Designing a minibinder against a biotin carboxyl carrier protein

Let's begin with a lysine on a loop, the residue that carries biotin in proteins of this family. It belongs to our target, the biotin carboxyl carrier protein of acetyl-CoA carboxylase from Bdellovibrionota.

Here is the target: MDFEKLKEFISIAKDAGASALEYESGKEKFAVEFPTASSHVAPVMAAPVAHAPVAAAAAPKAKAASGLIEVTSPFVGTFYASPSPDSPIYAKVGDRVSPGKVLCIVEAMKIMNEIESEVSGEIVELCVENETYVEFGQVLFRIKP

And here is our starting binder, 94 residues long: GEERRALRLLRRLEAADISPEEADEFEAIAKRIIEERATPQQKRQFGMQLGWLAYAWRRYRSEKDPGKRRRLRRRLHRLASDFYDNFAAFLEAQ

Predicted starting complex, target first:
Amino acid sequence: MDFEKLKEFISIAKDAGASALEYESGKEKFAVEFPTASSHVAPVMAAPVAHAPVAAAAAPKAKAASGLIEVTSPFVGTFYASPSPDSPIYAKVGDRVSPGKVLCIVEAMKIMNEIESEVSGEIVELCVENETYVEFGQVLFRIKP
Amino acid sequence: GEERRALRLLRRLEAADISPEEADEFEAIAKRIIEERATPQQKRQFGMQLGWLAYAWRRYRSEKDPGKRRRLRRRLHRLASDFYDNFAAFLEAQ
């Protein structure tokens, strides 16, 4: 495969708006993914709901050897401990929580997603600082059931 | 009308090229439009977005250290740009 032809092929696919490209020739196989541009999504009320509901429940992780339940982020985005800077934080160490209690917000794809507890227990650790980036599966809270 | 002015002020906020009085005017206009036209779900979303945007502006405005100001300016830019996209689309759907 000519390297310059490969570069041209990738460029054409990217310009046409493809989100991924796969090429296979003989025993060689290439896969390339392009980052999705998310800056022009519709407003919250008109945004597609294919993946990010307004109120997202955090999936509890299998407990570690400590017997604690870890609440993890269901999205890549920005963590907020409160709905606004002037509001009390949703949950702090020592708070008792129950299913449906909002613990924080993770802003993903320009949508503010409320993360709810799925378990009852006491928050023993807040693992992330306010206004910081979090990854999918990153531990946000540890809860003692 | 007020919609165009709000969007123009928001672009200036995004560029960090706005007076405190003009930033207050933007917030007042945006809140009024949202209160009059948005669904309860939209009001919740916009309320949170505006709250954090206003806070980003206050931090940027009060910060004196050039390095910190530059980081805060980038954060302000991102929040204002995202709000612009959401708010402009909301206005067009009306």

The binder meets the target with its third and fourth helices. Every structure and binding outcome here is a computer prediction, not a measurement.

Trial 1. We start with N86E on helix 4, where the binder's Asn86 hydrogen-bonds to the backbone of that target lysine, Lys110. Modelling the swap suggests much poorer binding. Glu86 rests against the lysine without the bond, and the pose shifts. The binder's Gln49 picks up a bond to the same backbone, apparently a poor substitute.

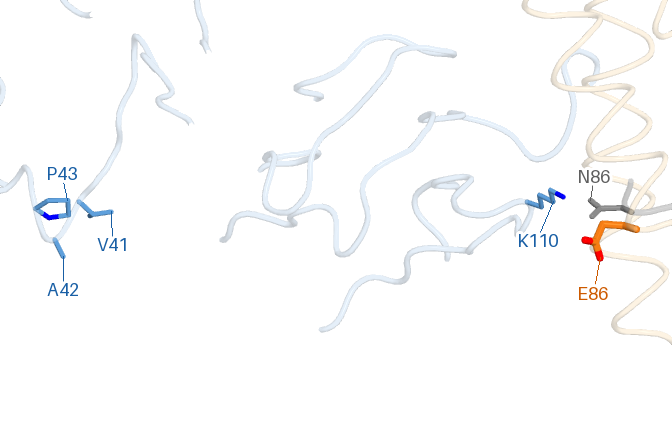
N86E near target Lys110, with the old side chain in gray, the new one in orange and target residues in blue. In every panel, a dashed line is a polar contact in that particular model; the text goes by what most predictions agree on, which may be fewer bonds.

Trial 2. A54G removes a methyl group from helix 3, at a position with no lasting target contact. This variant is predicted to be a stronger binder, and it becomes the best design so far. Gly54 makes no lasting contact either, so the contacts don't explain the gain.

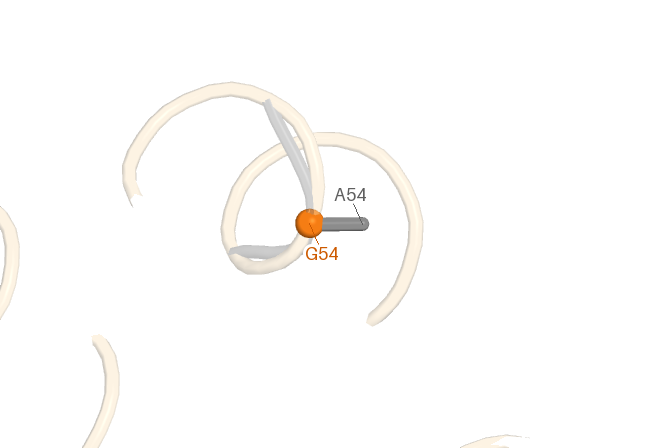
A54G, with the old binder laid onto the new pose and no target residue near enough to draw.

Trial 3. R44L replaces a helix 3 arginine that just grazes target Glu114. The bottom line is much poorer predicted binding. Leu44 finds no steady partner. Perhaps a positive charge near that glutamate helps even without close contact.

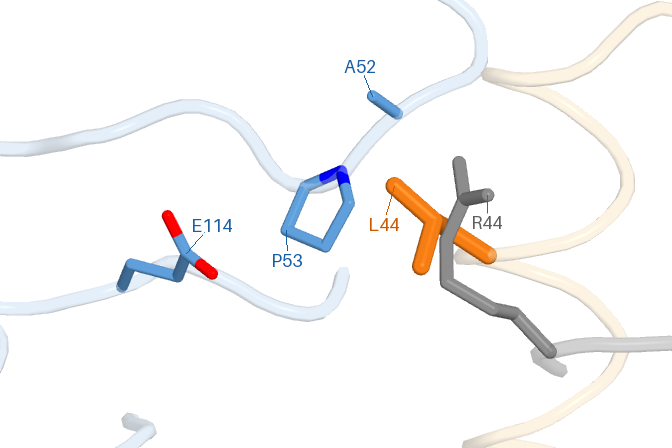
R44L with target Ala52, Pro53 and Glu114.

Trial 4. Now take Y55H and D82N together. The binder's Tyr55 lies against target Pro85 and Glu131, while its Asp82 touches target Lys110 and sits near another acid, target Glu107. The pair is expected to leave the binder better able to bind, and both swaps carry forward. His55 keeps the proline contact and hydrogen-bonds to Glu131. Asn82 keeps the lysine contact and hydrogen-bonds to Glu107, and binder Trp52 gains a bond to the backbone of target Ser82. Trading repulsion for a hydrogen bond plausibly helps, but we can't credit either swap alone.

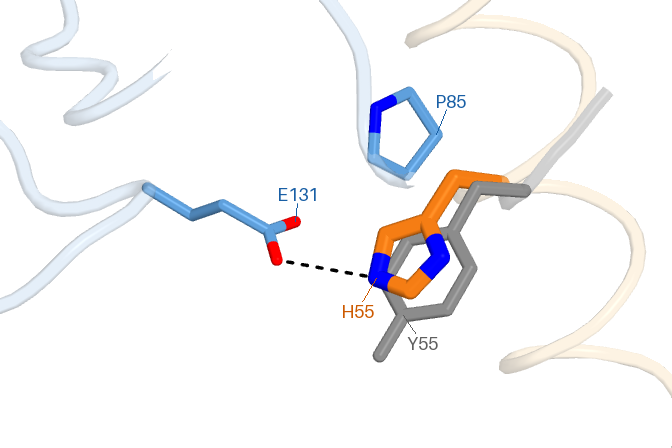
Y55H with target Pro85 and Glu131.

Trial 5. Next come W52Y and N82G. The binder's Trp52 spreads across target Tyr80, Pro83, Ser84, Pro85 and Glu131, bonding to the backbone of Ser82 and Pro83. Its Asn82 contacts target Glu107 and Lys110. As for binding, the prediction is a far looser hold. The pose shifts, Tyr52 bonds to Ser82 but not Pro83, and Gly82 gives up Glu107. Binder Arg75 also loses its bond to the Glu131 backbone. Either smaller side chain could be responsible.

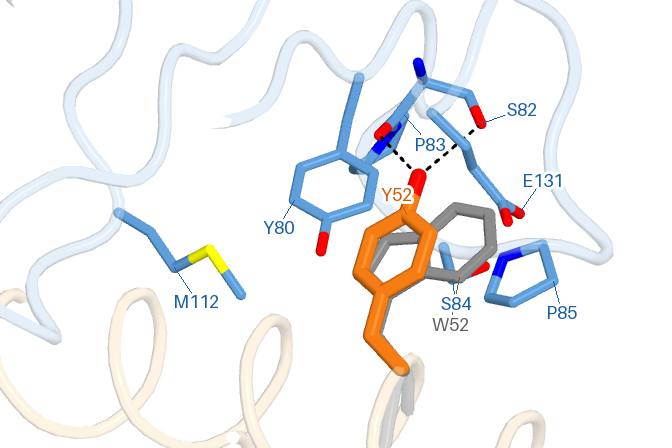
W52Y, with the old binder overlaid on the new pose, among target residues including Tyr80, Ser82, Pro83 and Pro85.

Trial 6. R59K changes a helix 3 arginine that forms a salt bridge with target Glu131. The calculation suggests essentially unchanged binding, so we keep the arginine. Lys59 hardly reaches the glutamate, the pose shifts, and binder Arg75 loses its bond to that residue's backbone. This particular salt bridge seems dispensable.

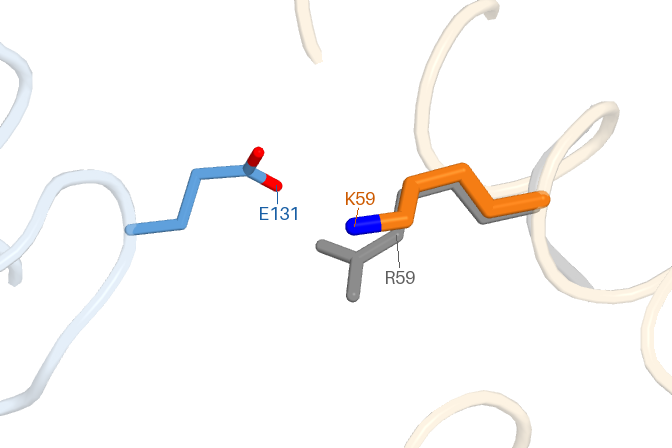
R59K with target Glu131.

Trial 7. Consider Q41R with R75Y. The binder's Gln41 has no steady partner, while its Arg75 holds target Glu131 by a salt bridge and a backbone hydrogen bond. The variant is predicted to bind about as effectively as the best design so far, and isn't adopted. Arg41 stays out of contact, and Tyr75 hydrogen-bonds to target Tyr80 and Glu131. Binder Gln49 gains a bond to the backbone of target Lys110. The gains may simply offset the losses.

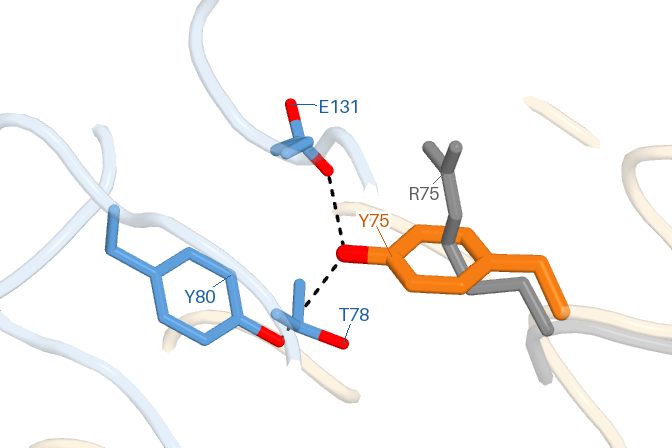
R75Y with target Thr78, Tyr80 and Glu131.

Trial 8. N82D and D85N move a negative charge along helix 4, where Asn82 bonds to target Glu107 and Asp85 forms a salt bridge with target Lys110. The upshot is much poorer computed binding. Asp82 again puts acid beside acid, and Asn85 only brushes the lysine. Both changes look unfavorable, though this pair can't separate them.

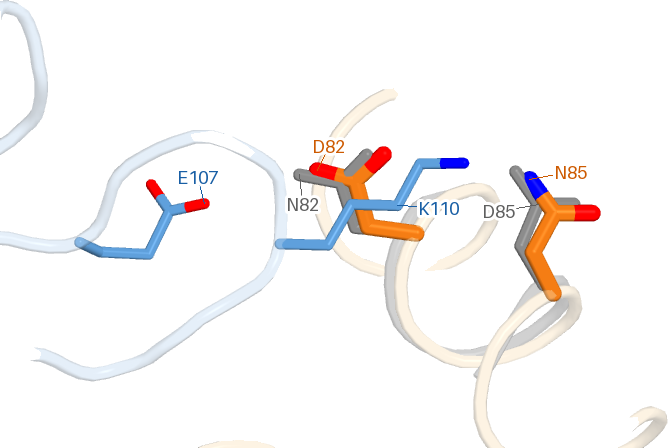
N82D and D85N with target Glu107 and Lys110.

Trial 9. Here is D85N alone, changing the binder's salt-bridge partner for target Lys110. It is expected to leave the binder far less able to bind. Asn85 scarcely meets the lysine, and the pose shifts. Asparagine is nearly the same size as aspartate, so the charge is probably what matters.

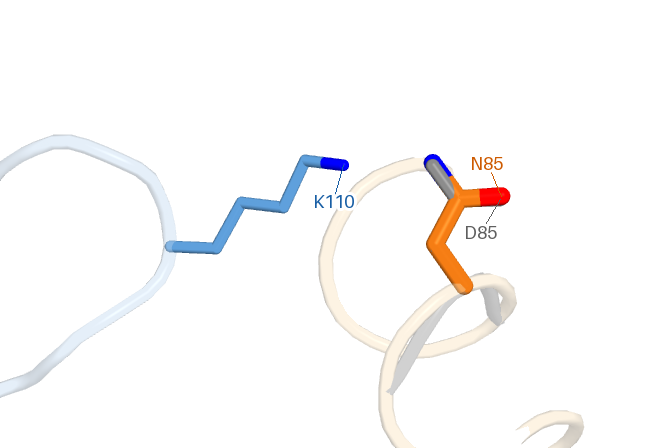
D85N with target Lys110, the old binder laid onto the new pose.

Trial 10. This trial combines Q42E, R44K, K64T and R75T. On the binder, Gln42 and the loop residue Lys64 have no steady target contact, Arg44 grazes target Glu114, and Arg75 holds target Glu131. Here the prediction is tighter binding, and all four swaps join the best design so far. Lys44 forms a salt bridge with Glu114, while the other three make no lasting contact. The new bridge is a plausible cause, though it isn't isolated. Notice that the design can apparently spare Arg75.

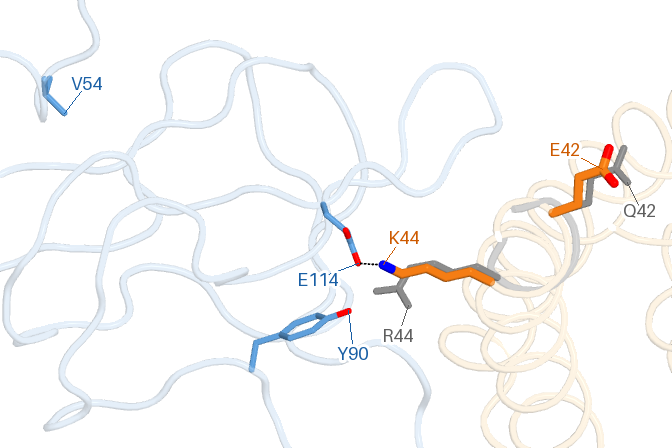
R44K and Q42E with target Val54, Tyr90 and Glu114.

Trial 11. Now we have K44L, G51E, L79F and D85S. The binder's Lys44 and Asp85 pair with target Glu114 and Lys110. Its Gly51 skims target Pro85, and its Leu79 skims target Tyr80, Glu107 and Met112. Modelling suggests much poorer binding. Both salt bridges go, Glu51 sits near the like charge of target Asp86, and binder Arg78 and Asn82 lose their bonds to Glu107. Phe79 does settle against target Thr78, Tyr80 and Glu131, but the polar losses probably outweigh that packing.

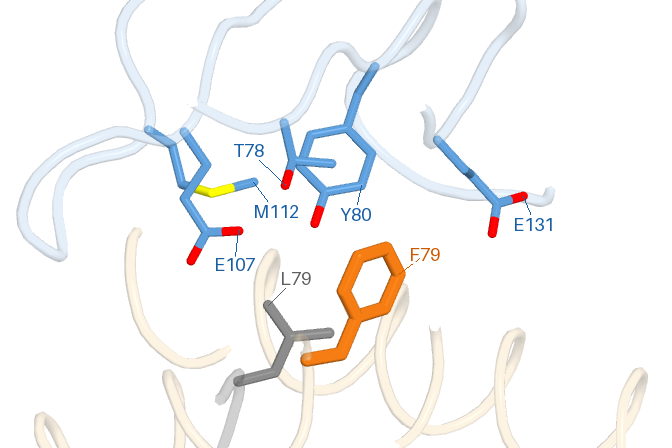
L79F with target Thr78, Tyr80, Glu107, Met112 and Glu131.

Trial 12. Take M48V, Q49V, R78T and D85H. The binder's Met48 nestles against target Pro83, Ile105 and Met112, and its Gln49 also touches Met112. Its Arg78 bonds to target Thr78 and Glu107, and its Asp85 pairs with target Lys110. Beside the best design so far, this is predicted to be a far weaker binder. No reliable pose emerges, so we can't read new contacts. Shorter side chains and lost charges could both contribute.

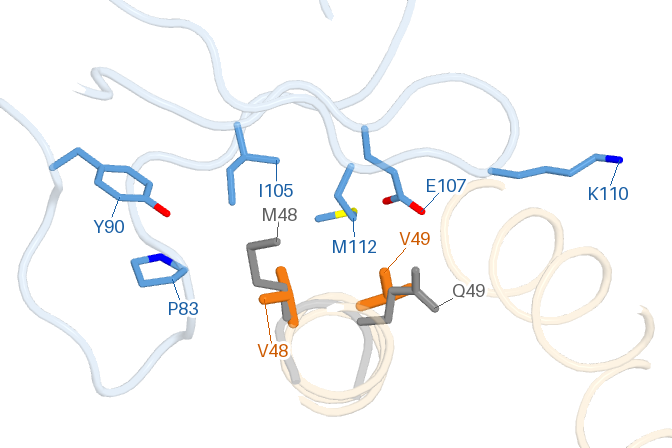
M48V and Q49V with target residues including Pro83, Ile105 and Met112.

Trial 13. M48F and L76V change the binder methionine lying on target Pro83, Ile105 and Met112, and a helix 4 leucine with no steady target contact. In short, predicted binding is about the same, and neither swap is kept. Phe48 retains those partners and adds target Glu114, while Val76 stays clear. This hydrophobic patch seems to accept a ring as well as a flexible chain.

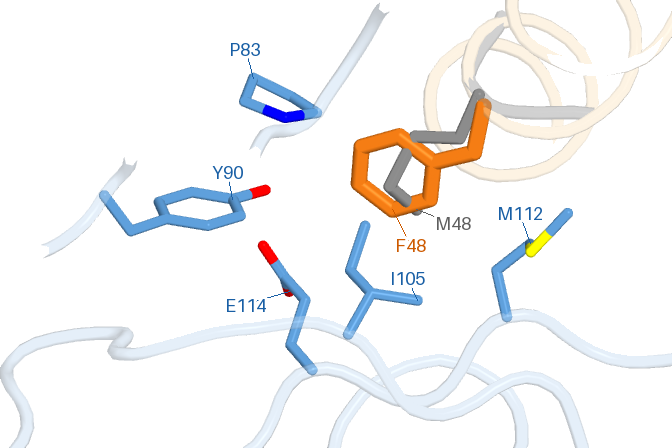
M48F with target Pro83, Tyr90, Ile105, Met112 and Glu114, the old binder laid onto the new pose.

Trial 14. K44R, M48W, N82E and D85E enlarge four binder side chains, which respectively meet the target's Glu114, its hydrophobic patch, Glu107 and Lys110. The variant is expected to be much less able to bind. It can't be placed on the target with confidence. Tryptophan may crowd the patch, or Glu82 may repel Glu107, but those are guesses.

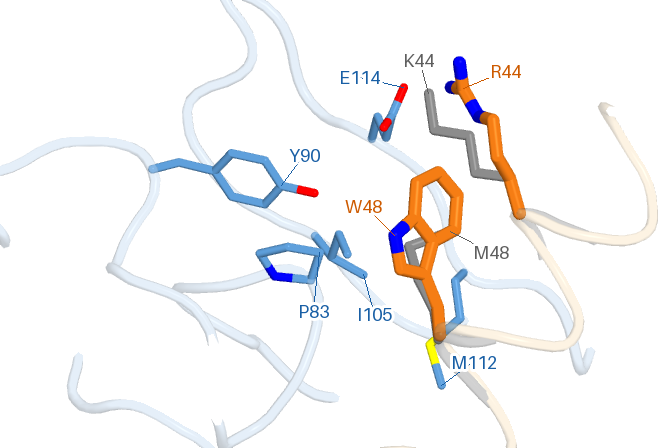
M48W and K44R, laid onto the earlier design's pose, with target residues including Ile105, Met112 and Glu114.

Trial 15. N82Y puts a ring where the binder's asparagine bonds to target Glu107 and touches Lys110. For this swap, the model predicts looser binding. Tyr82 leans on both residues but makes no hydrogen bond, which suggests that packing doesn't replace a well-placed amide here.

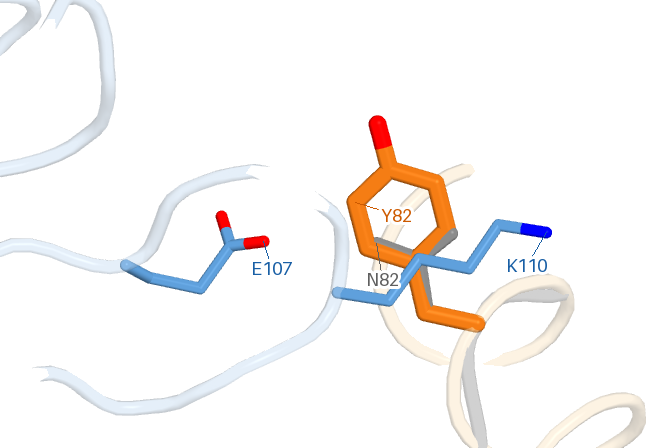
N82Y with target Glu107 and Lys110, the old binder laid onto the new pose.

Trial 16. R37N takes us to helix 2, where Arg37 has no regular contact with the target. The calculation suggests about the same binding, and the arginine stays. Asn37 has no partner either, presumably because this position lies outside the interface.

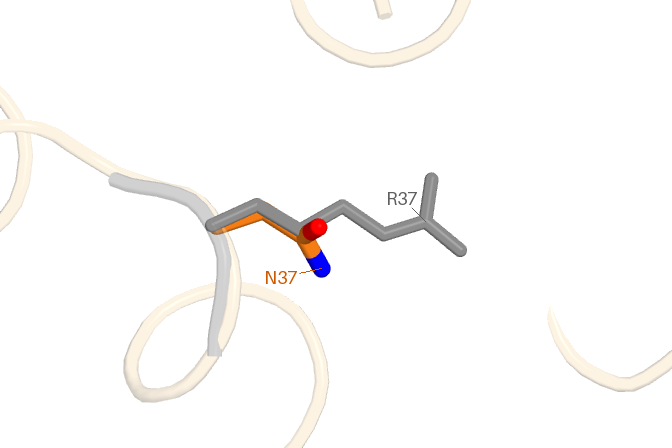
R37N, with no target residue near enough to draw.

Trial 17. Next are K44Y, R58H, R78H and N82S. The binder's Lys44 pairs with target Glu114, its Arg58 brushes target Pro85, and its Arg78 and Asn82 both engage target Glu107. This variant is predicted to be a much weaker binder. The pose shifts, and Tyr44 and His78 make hydrogen bonds in place of salt bridges. The binder's His58 loses contact, and its Ser82 keeps only target Lys110. Weaker charge pairing may be the cause, though no swap is isolated.

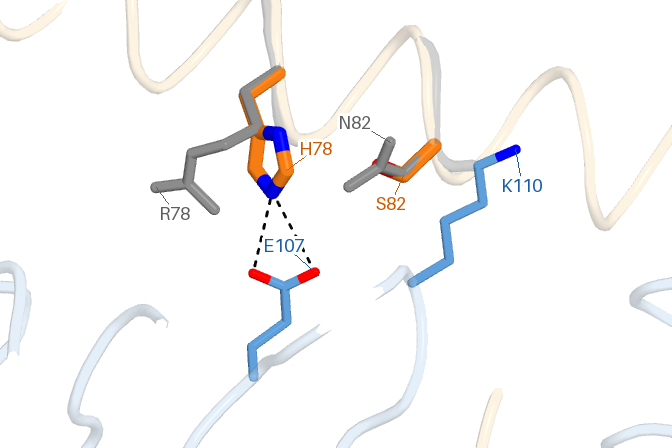
R78H and N82S with target Glu107 and Lys110, the old binder laid onto the new pose.

Trial 18. Q45V and W52V both sit on helix 3. Gln45 touches target Met112 and bonds to its backbone, while Trp52 covers target Tyr80 and the loop from Ser82 to Pro85. The bottom line is far poorer predicted binding, with no trustworthy pose. Valine's small side chain can't hydrogen-bond, so either swap could remove an anchor.

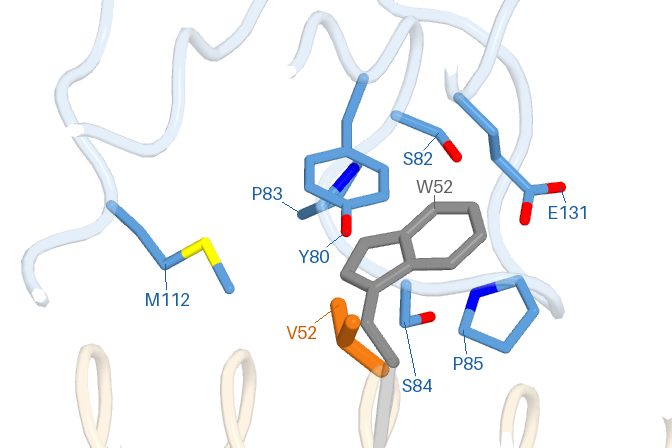
W52V, laid onto the earlier design's pose, with target residues including Tyr80, Ser82, Pro83 and Pro85.

Trial 19. M48F returns, now with Y84H. The binder's Met48 occupies the target's hydrophobic patch, and its Tyr84 has no steady partner. The pair is expected to leave the binder about as able to bind, and isn't kept. Phe48 again covers the patch and reaches target Glu114, while His84 stays clear. Once more, phenylalanine looks like an even trade.

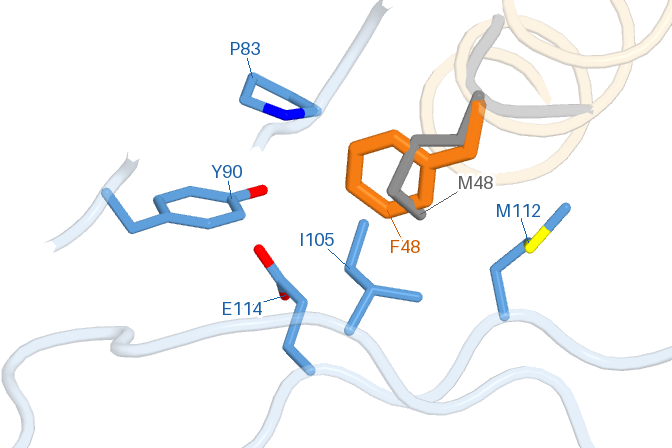
M48F among target Pro83, Tyr90, Ile105, Met112 and Glu114, with the old binder overlaid on the new pose.

The overall best is therefore the design from trial 10, carrying Q42E, R44K, A54G, Y55H, K64T, R75T and D82N. It is predicted to bind far better than the start, with a confidently modelled interface.

Here is its sequence: GEERRALRLLRRLEAADISPEEADEFEAIAKRIIEERATPQEKKQFGMQLGWLGHAWRRYRSETDPGKRRRLRRTLHRLASNFYDNFAAFLEAQ

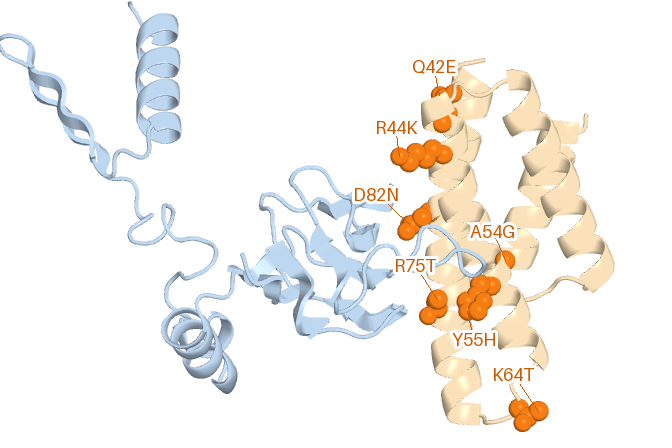
The final complex, with the target in pale blue, the binder in pale orange and side chains that differ from the start as orange spheres.

So what does this target want? On binder helix 4, the predictions favor a negative Asp85 against target Lys110, Asn86 bonded to that lysine's backbone, and a neutral Asn82 bonded to target Glu107. Single swaps support all three. Binder Arg78 also pairs with Glu107, though it is only ever changed alongside other residues.

On helix 3, they favor a positive Lys44 facing target Glu114, and methionine or phenylalanine at 48 over target Pro83, Ile105 and Met112. Combined swaps point to the binder's Trp52 along the target's proline-bearing loop, its Gln45 at the Met112 backbone and its His55 beside target Glu131. Glycine is favored at binder position 54 for no visible reason, while positions 59 and 75 seem more forgiving.

The predictions argue against leucine at binder position 44, tyrosine at 82, glutamate at 86 and removing the charge at 85. Less directly, they also discourage shrinking positions 48 and 52, or placing an acid next to one of the target's own.